# Mutations in a minibinder against Zooshikella PhnA

The binder covers a patch of the PhnA protein from Zooshikella where two helical segments give way to loops. The patch offers a tryptophan, a tyrosine, a threonine, an aspartate and several exposed backbone groups. All structures and outcomes below are computed, so they are plausible but untested predictions.

The target sequence, which may be one domain of the protein, is: MAKGFQRDVLRKQQLENFTRELVRRYSAQCELCGARKTKLTVFEVPPVSTEINIEHCILLCETCLQQISHPKLRNIDHWRCLATAVWSEHLAAQVMAVMLTRYFAKEYDWAANLEDTLYLSPEADQWLSEIESFV

The starting binder, a helical protein of 72 residues, is: QDLLRLFGKLLAEYGSKEGRKAFKEFKKKYGNSPKHRKELEEIIEEAFKSGKDPKEAVEEAQKEMIEKFLNQ

In silico complex, binder last:
Amino acid sequence: MAKGFQRDVLRKQQLENFTRELVRRYSAQCELCGARKTKLTVFEVPPVSTEINIEHCILLCETCLQQISHPKLRNIDHWRCLATAVWSEHLAAQVMAVMLTRYFAKEYDWAANLEDTLYLSPEADQWLSEIESFV
Amino acid sequence: QDLLRLFGKLLAEYGSKEGRKAFKEFKKKYGNSPKHRKELEEIIEEAFKSGKDPKEAVEEAQKEMIEKFLNQ
């Protein structure tokens, strides 16, 4: 219990150290919904490994972060932003957007139609294939 | 590869539901075939060659894709 808490604090501090670089790389915005001038938190796109990797991290606003973490709070109107996010040039952001799109495609025609149009790189395909049902 | 990604984006913007589903079925059946991918790329290039607006070009390309690779 105490050791796991200390490791969690250290991991969060290490991820916070990525914030400046991610802000520089990706225009200081939420990488899913595009929100600007708001608090952005480093989020690890699944699968989460024991060692952190900035290439698996994206910046998220509070709204996106809370909705990813709490499925019952997910507002489908918010996630219309996936129509843009699935085309992200940032691989980790694209993977997360596609994962969410697949989740919503089970119920929503617009997400299923969007999913039908995707032609993914081998790297994105491999990443998605390594993910168990996260969402 | 890059052309097929771009075509998917154009289908998302301008394609019909049938065209989008046909693209999904093409990827499922022929995604591992360089020959069939090249043939689809040629269809896309030909549709955009004439200077048509993007919506008309997408409609032509998706129709040709369906006829060539997927039974009616």

From the binder's N-terminus and first helix, Gln1 and Leu4 lie against target Tyr119, Lys9 against Trp87 and Ala12 against Thr117, while Arg5 hydrogen-bonds to the Trp87 backbone. From its second helix, Arg20 meets Asn113 and Thr117, Phe23 meets Thr117 and Tyr119, and Lys24 forms a salt bridge with Asp116. Binder Lys27 rests against Tyr119 and hydrogen-bonds to the backbone of Asp116 and Leu118.

All mutations are in the binder. Each mutant is compared with the parent sequence, meaning the best design up to that point.

## p.Ile44Val

The p.Ile44Val mutant is predicted to bind about as tightly as the parent sequence. Position 44 lies in the third helix, and neither residue keeps contact with the target. The loss of one methyl group appears to be tolerated, but the mutation is not retained.

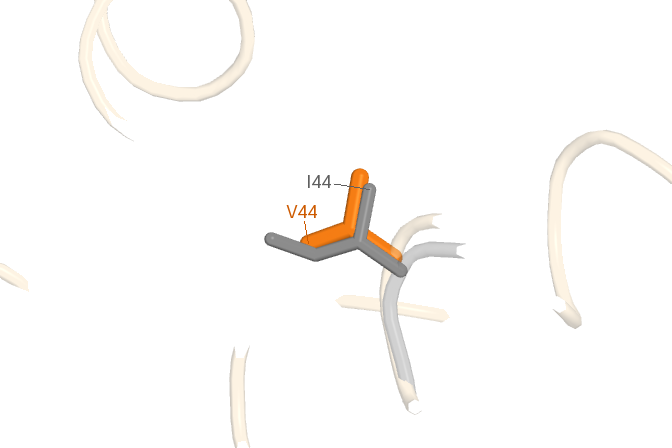
Close-up of p.Ile44Val, with the old side chain gray and the new one orange; target residues, blue in close-ups, are too distant to appear. Dashes in these pictures mark polar contacts in a single prediction; the text follows the consensus of the predictions, so the two can differ.

## p.Lys9Ile

The p.Lys9Ile mutation is predicted to diminish binding sharply and is discarded. Lys9 lies against target Trp87, whereas the mutant cannot be placed on the target with confidence. Lysine can lay its flexible chain along an indole ring and bring a positive charge near it. Short, branched, uncharged isoleucine probably cannot reproduce that fit.

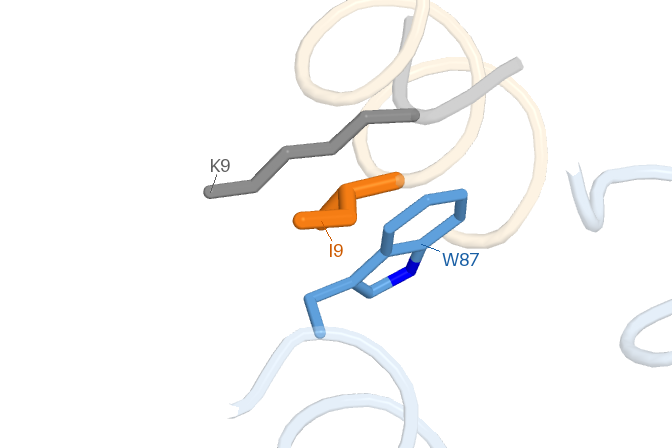
Close-up of p.Lys9Ile with target Trp87.

## p.Phe23Ile

For p.Phe23Ile, the predicted effect is strongly negative, and Phe23 stays. Its ring reaches from the second helix to target Thr117 and Tyr119, and no reliable complex emerges without it. Isoleucine is also hydrophobic, so the ring's size and flat shape are likely what matter.

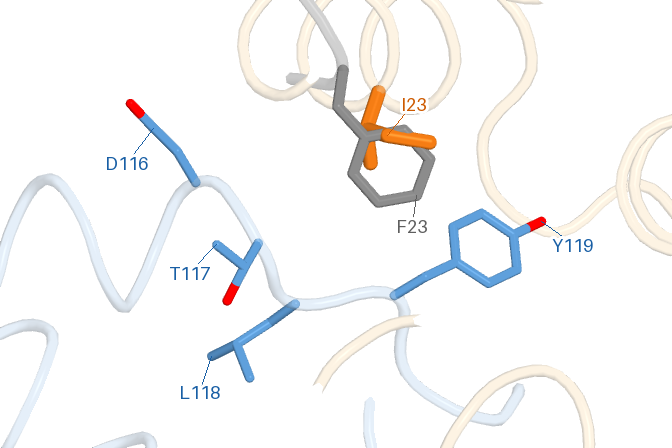
Close-up of p.Phe23Ile with target Asp116, Thr117, Leu118 and Tyr119.

## p.Gln1Ser

The p.Gln1Ser mutant is expected to be a stronger binder and becomes the parent sequence. Gln1 rests against target Tyr119, which the smaller serine only grazes. A reduced contact does not readily explain the gain, but it suggests that the N-terminal glutamine is dispensable.

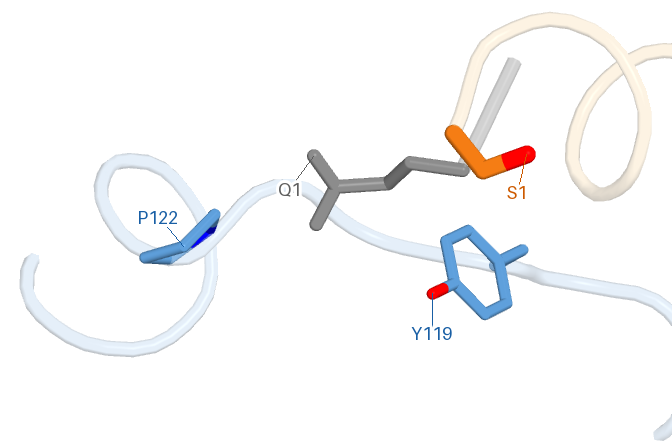
Close-up of p.Gln1Ser with target Tyr119 and Pro122.

## p.Ser1Gln, p.Lys24Arg and p.His36Tyr

Together, p.Ser1Gln, p.Lys24Arg and p.His36Tyr leave predicted binding essentially unchanged, and none is kept from this mutant. Gln1 regains its contact with target Tyr119, and Arg24 preserves the salt bridge to Asp116. Position 36, in the third helix, stays clear of the target. Since the first mutation reverses a favorable one, opposing effects may be cancelling.

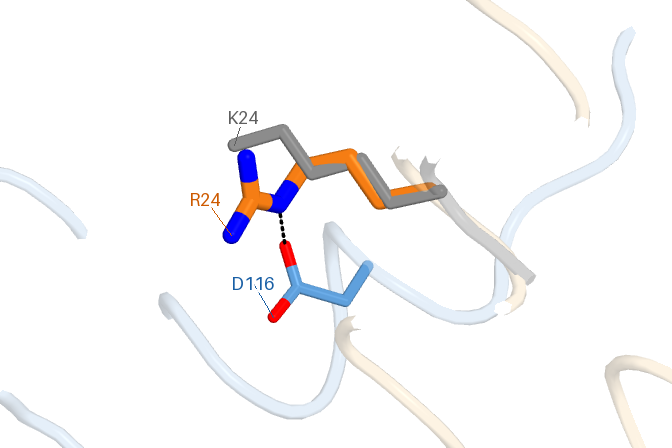
Close-up of p.Lys24Arg with target Asp116.

## p.Glu60Leu

With p.Glu60Leu, the predicted effect is neutral, so the parent sequence stands. This fourth-helix position has no lasting target contact as either residue, which is consistent with its tolerating the exchange of an acid for a hydrophobic group.

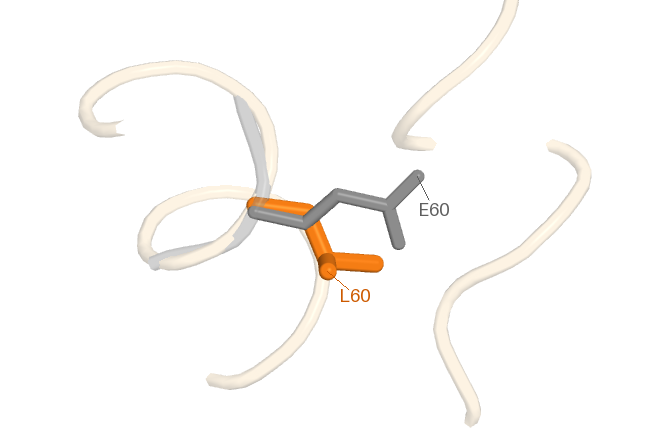
Close-up of p.Glu60Leu, with no target residue near enough to draw.

## p.Ser1Lys, p.Lys9Asn and p.Arg20Phe

The mutant combining p.Ser1Lys, p.Lys9Asn and p.Arg20Phe is predicted to bind much more weakly and is dropped. In the parent sequence, Ser1 skims target Tyr119, Lys9 lies against Trp87 and Arg20 against Thr117. The mutant has no dependable binding mode. Asparagine, like isoleucine, may be too short and lack the charge to replace Lys9, but either of the other mutations could contribute.

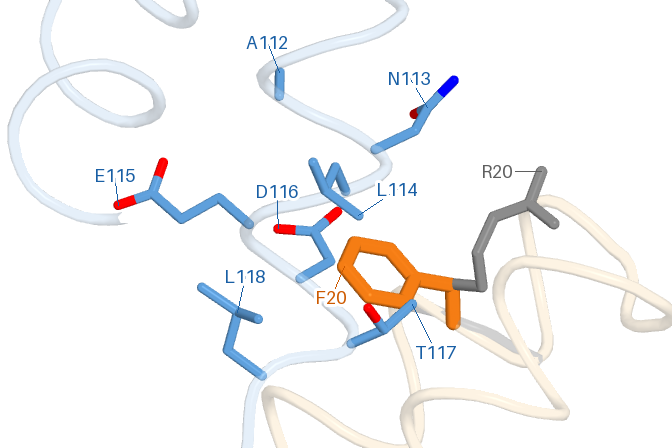
Close-up of p.Arg20Phe with target residues including Asn113, Asp116 and Thr117.

## p.Glu39Gln

The p.Glu39Gln mutation is predicted to make little difference to binding and is not carried forward. It removes a negative charge from the third helix while preserving side-chain size. Neither residue engages the target.

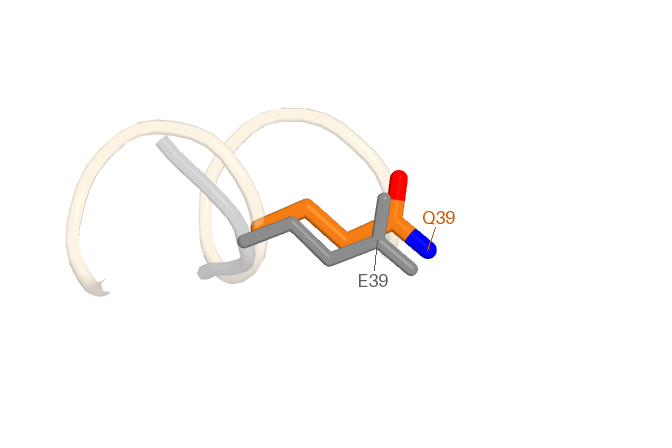
Close-up of p.Glu39Gln, with no target residue in range.

## p.Gly8Pro

The p.Gly8Pro mutant is expected to be a far weaker binder, and Gly8 is retained. The glycine sits in the first helix, lightly touching target Trp87 and Thr117, and with proline the binder's placement becomes uncertain. Proline lacks the amide hydrogen needed for helical hydrogen bonding and adds a ring where the chains come close. It could therefore distort the helix, crowd the target, or both.

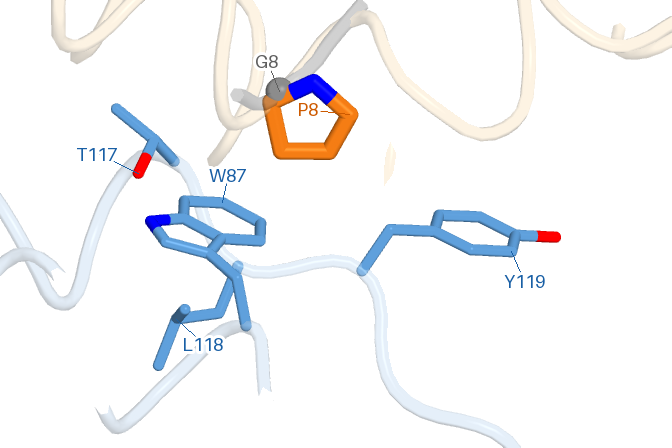
Close-up of p.Gly8Pro with target Trp87, Thr117, Leu118 and Tyr119.

## p.Asp2Ser, p.Asn32Lys and p.Lys38Arg

In combination, p.Asp2Ser, p.Asn32Lys and p.Lys38Arg are predicted to boost binding, and all three enter the parent sequence. They lie in the first helix, a loop and the third helix, respectively. None holds a target contact before or after mutation, so the contacts leave the gain unexplained. The binder becomes more positive, which might suit a patch that includes target Asp116, but no single mutation can be credited.

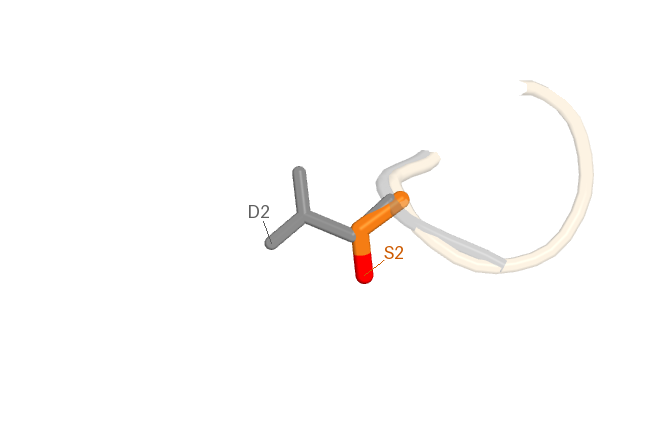
Close-up of p.Asp2Ser, with no target residue close enough to show.

## p.Ser1Ala, p.Ala12Asp and p.Lys17Tyr

The predicted effect of p.Ser1Ala, p.Ala12Asp and p.Lys17Tyr together is strongly negative, and the parent sequence is unchanged. Ser1 and Lys17 only brush target Tyr119 and Asn113, respectively, while Ala12 sits against Thr117. No convincing complex is obtained for the mutant. Placing a carboxylate where a methyl group meets the target is a plausible cause, although this mutant does not isolate it.

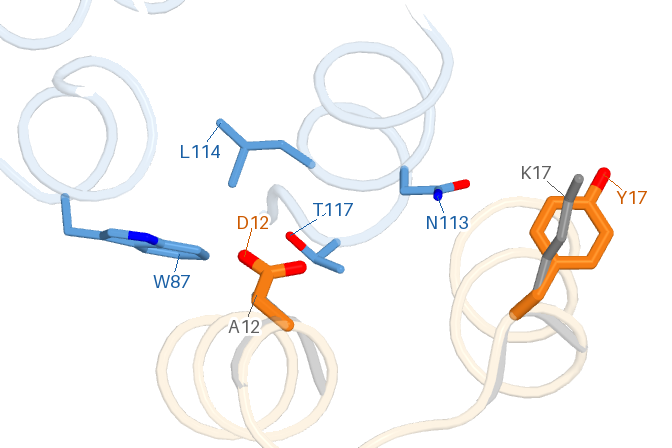
Close-up of p.Ala12Asp and p.Lys17Tyr with target Trp87, Asn113, Leu114 and Thr117.

## p.Ala12Glu

On its own, p.Ala12Glu is predicted to diminish binding greatly, so Ala12 stays. The snug contact with target Thr117 gives way to an uncertain placement of the whole binder. Glutamate is larger than alanine and costly to strip of water. Both mutants with an acid here fit the inference that the site needs a small, uncharged residue.

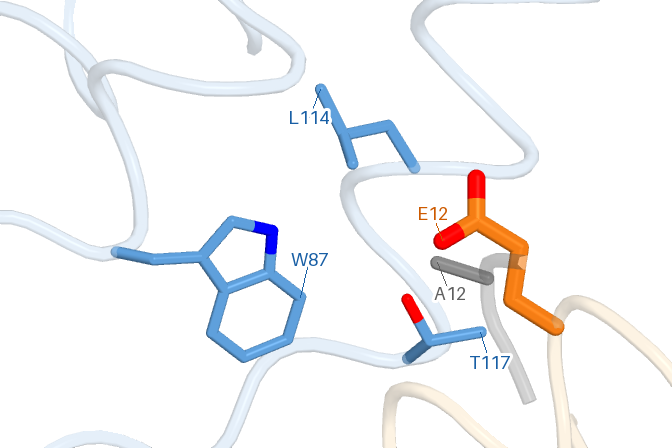
Close-up of p.Ala12Glu with target Trp87, Leu114 and Thr117.

## p.Glu59Leu

The p.Glu59Leu mutant is predicted to bind far more weakly and is set aside. Neither residue at this fourth-helix position maintains a target contact, so the interface offers no explanation. An effect on the binder's own fold is possible, although the same exchange is tolerated at neighboring position 60.

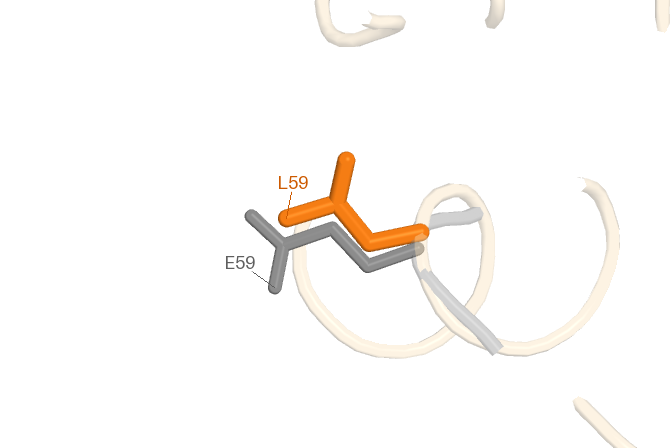
Close-up of p.Glu59Leu, with no target residue nearby to draw.

## p.Lys9Arg, p.Arg20Lys and p.Lys21Ile

Combining p.Lys9Arg, p.Arg20Lys and p.Lys21Ile is expected to give a much weaker binder, and none is adopted. In the parent sequence, Lys9 meets target Trp87, Arg20 meets Thr117 and Lys21 grazes Asp116. The mutant has no well-defined position on the target. The first two mutations conserve charge, so side-chain shape may matter at those sites. Alternatively, the loss of a positive charge near Asp116 may be responsible.

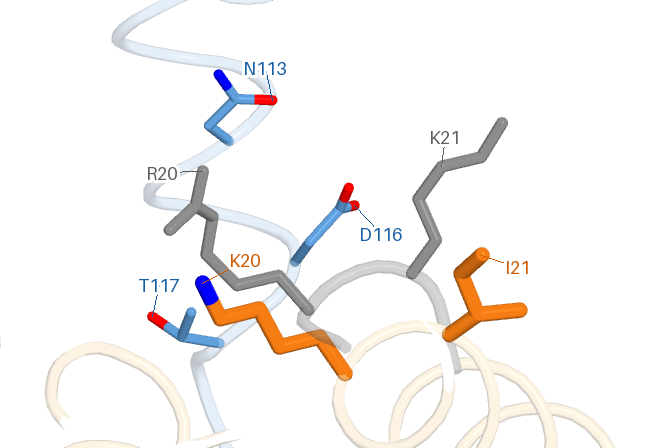
Close-up of p.Arg20Lys and p.Lys21Ile with target Asn113, Asp116 and Thr117.

## p.Phe23Tyr

For p.Phe23Tyr, the predicted effect is markedly negative, and phenylalanine is kept. Tyrosine preserves the ring that meets target Thr117 and Tyr119, yet the mutant cannot be docked reliably. Its hydroxyl may lack room or a hydrogen-bonding partner. Taken with the isoleucine mutant, this suggests a site closely fitted to a plain phenyl ring.

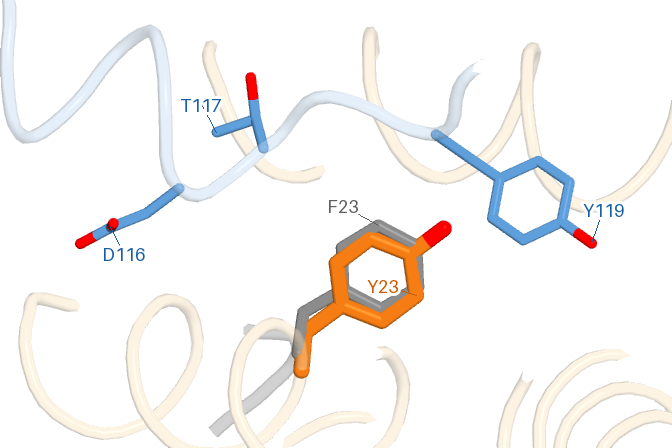
Close-up of p.Phe23Tyr with target Asp116, Thr117 and Tyr119.

## p.Leu4Ile

The p.Leu4Ile mutant is predicted to bind about as well as the parent sequence, which keeps Leu4. Both isomers lie against target Tyr119, suggesting some latitude in hydrophobic shape at this point in the first helix. Binder Phe23 loses its own contact with Tyr119 in this mutant, with no evident penalty.

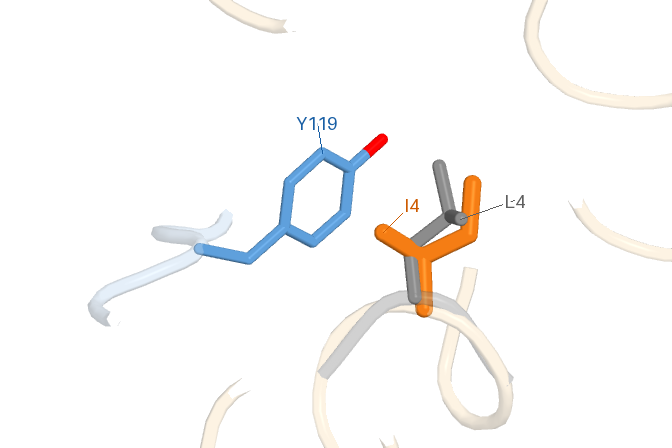
Close-up of p.Leu4Ile with target Tyr119.

## p.Lys24Arg

Introduced alone, p.Lys24Arg is predicted to boost binding and is carried forward. Both residues lie against target Asp116 and form a salt bridge with it. Arginine's flat guanidinium group can offer a carboxylate more hydrogen bonds, which may account for the gain. The earlier neutral mutant containing Arg24 also restored Gln1, which could have masked the benefit, though the two differ at other positions too.

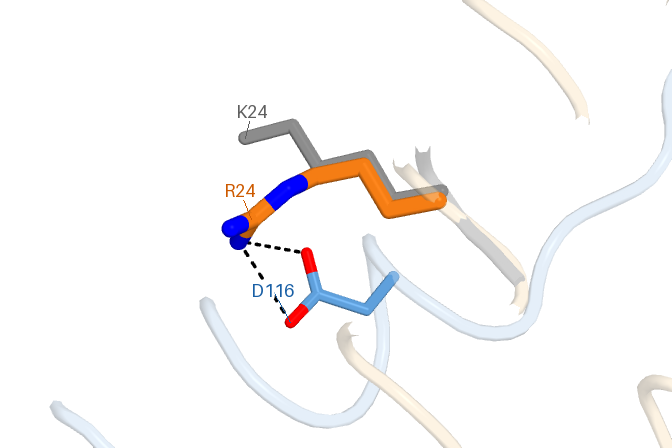
Close-up of p.Lys24Arg with target Asp116.

## The resulting design

The best design carries p.Gln1Ser, p.Asp2Ser, p.Lys24Arg, p.Asn32Lys and p.Lys38Arg. It is predicted to bind much more tightly than the starting binder, and its interface is modelled with confidence.

Its sequence is: SSLLRLFGKLLAEYGSKEGRKAFREFKKKYGKSPKHRRELEEIIEEAFKSGKDPKEAVEEAQKEMIEKFLNQ

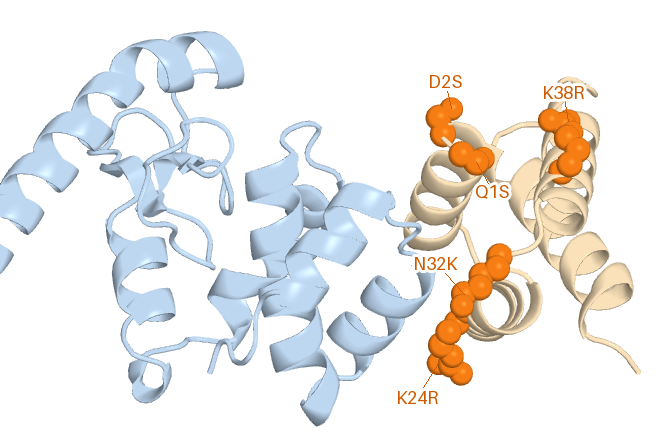
The whole final complex, with the target pale blue, the binder pale orange and side chains that differ from the start as orange spheres.

## What the predictions favor against PhnA

The binder's first two helices carry the interface. In the first, the predictions favor lysine at position 9 against target Trp87, a small uncharged residue at 12 against Thr117, and leucine or isoleucine at 4 against Tyr119. Serine is preferred to glutamine at the N-terminus. Binder Arg5 hydrogen-bonds to the backbone of Trp87 and Ser88, although no mutant tests it.

In the second helix, they favor phenylalanine at 23 against target Thr117 and Tyr119, and arginine over lysine at 24 opposite Asp116. Binder Arg20 contacts Thr117 and is replaced only in combined mutants, both predicted to be much weaker. Binder Lys27, also untested, lies against Tyr119 and hydrogen-bonds to the backbone of Asp116 and Leu118.

The predictions argue against proline at binder position 8, isoleucine at 9, an acid at 12, and isoleucine or tyrosine at 23. Positions away from the target often tolerate change, but they also need care: the combination of Ser2, Lys32 and Arg38 is favored, while leucine in place of Glu59 is strongly disfavored.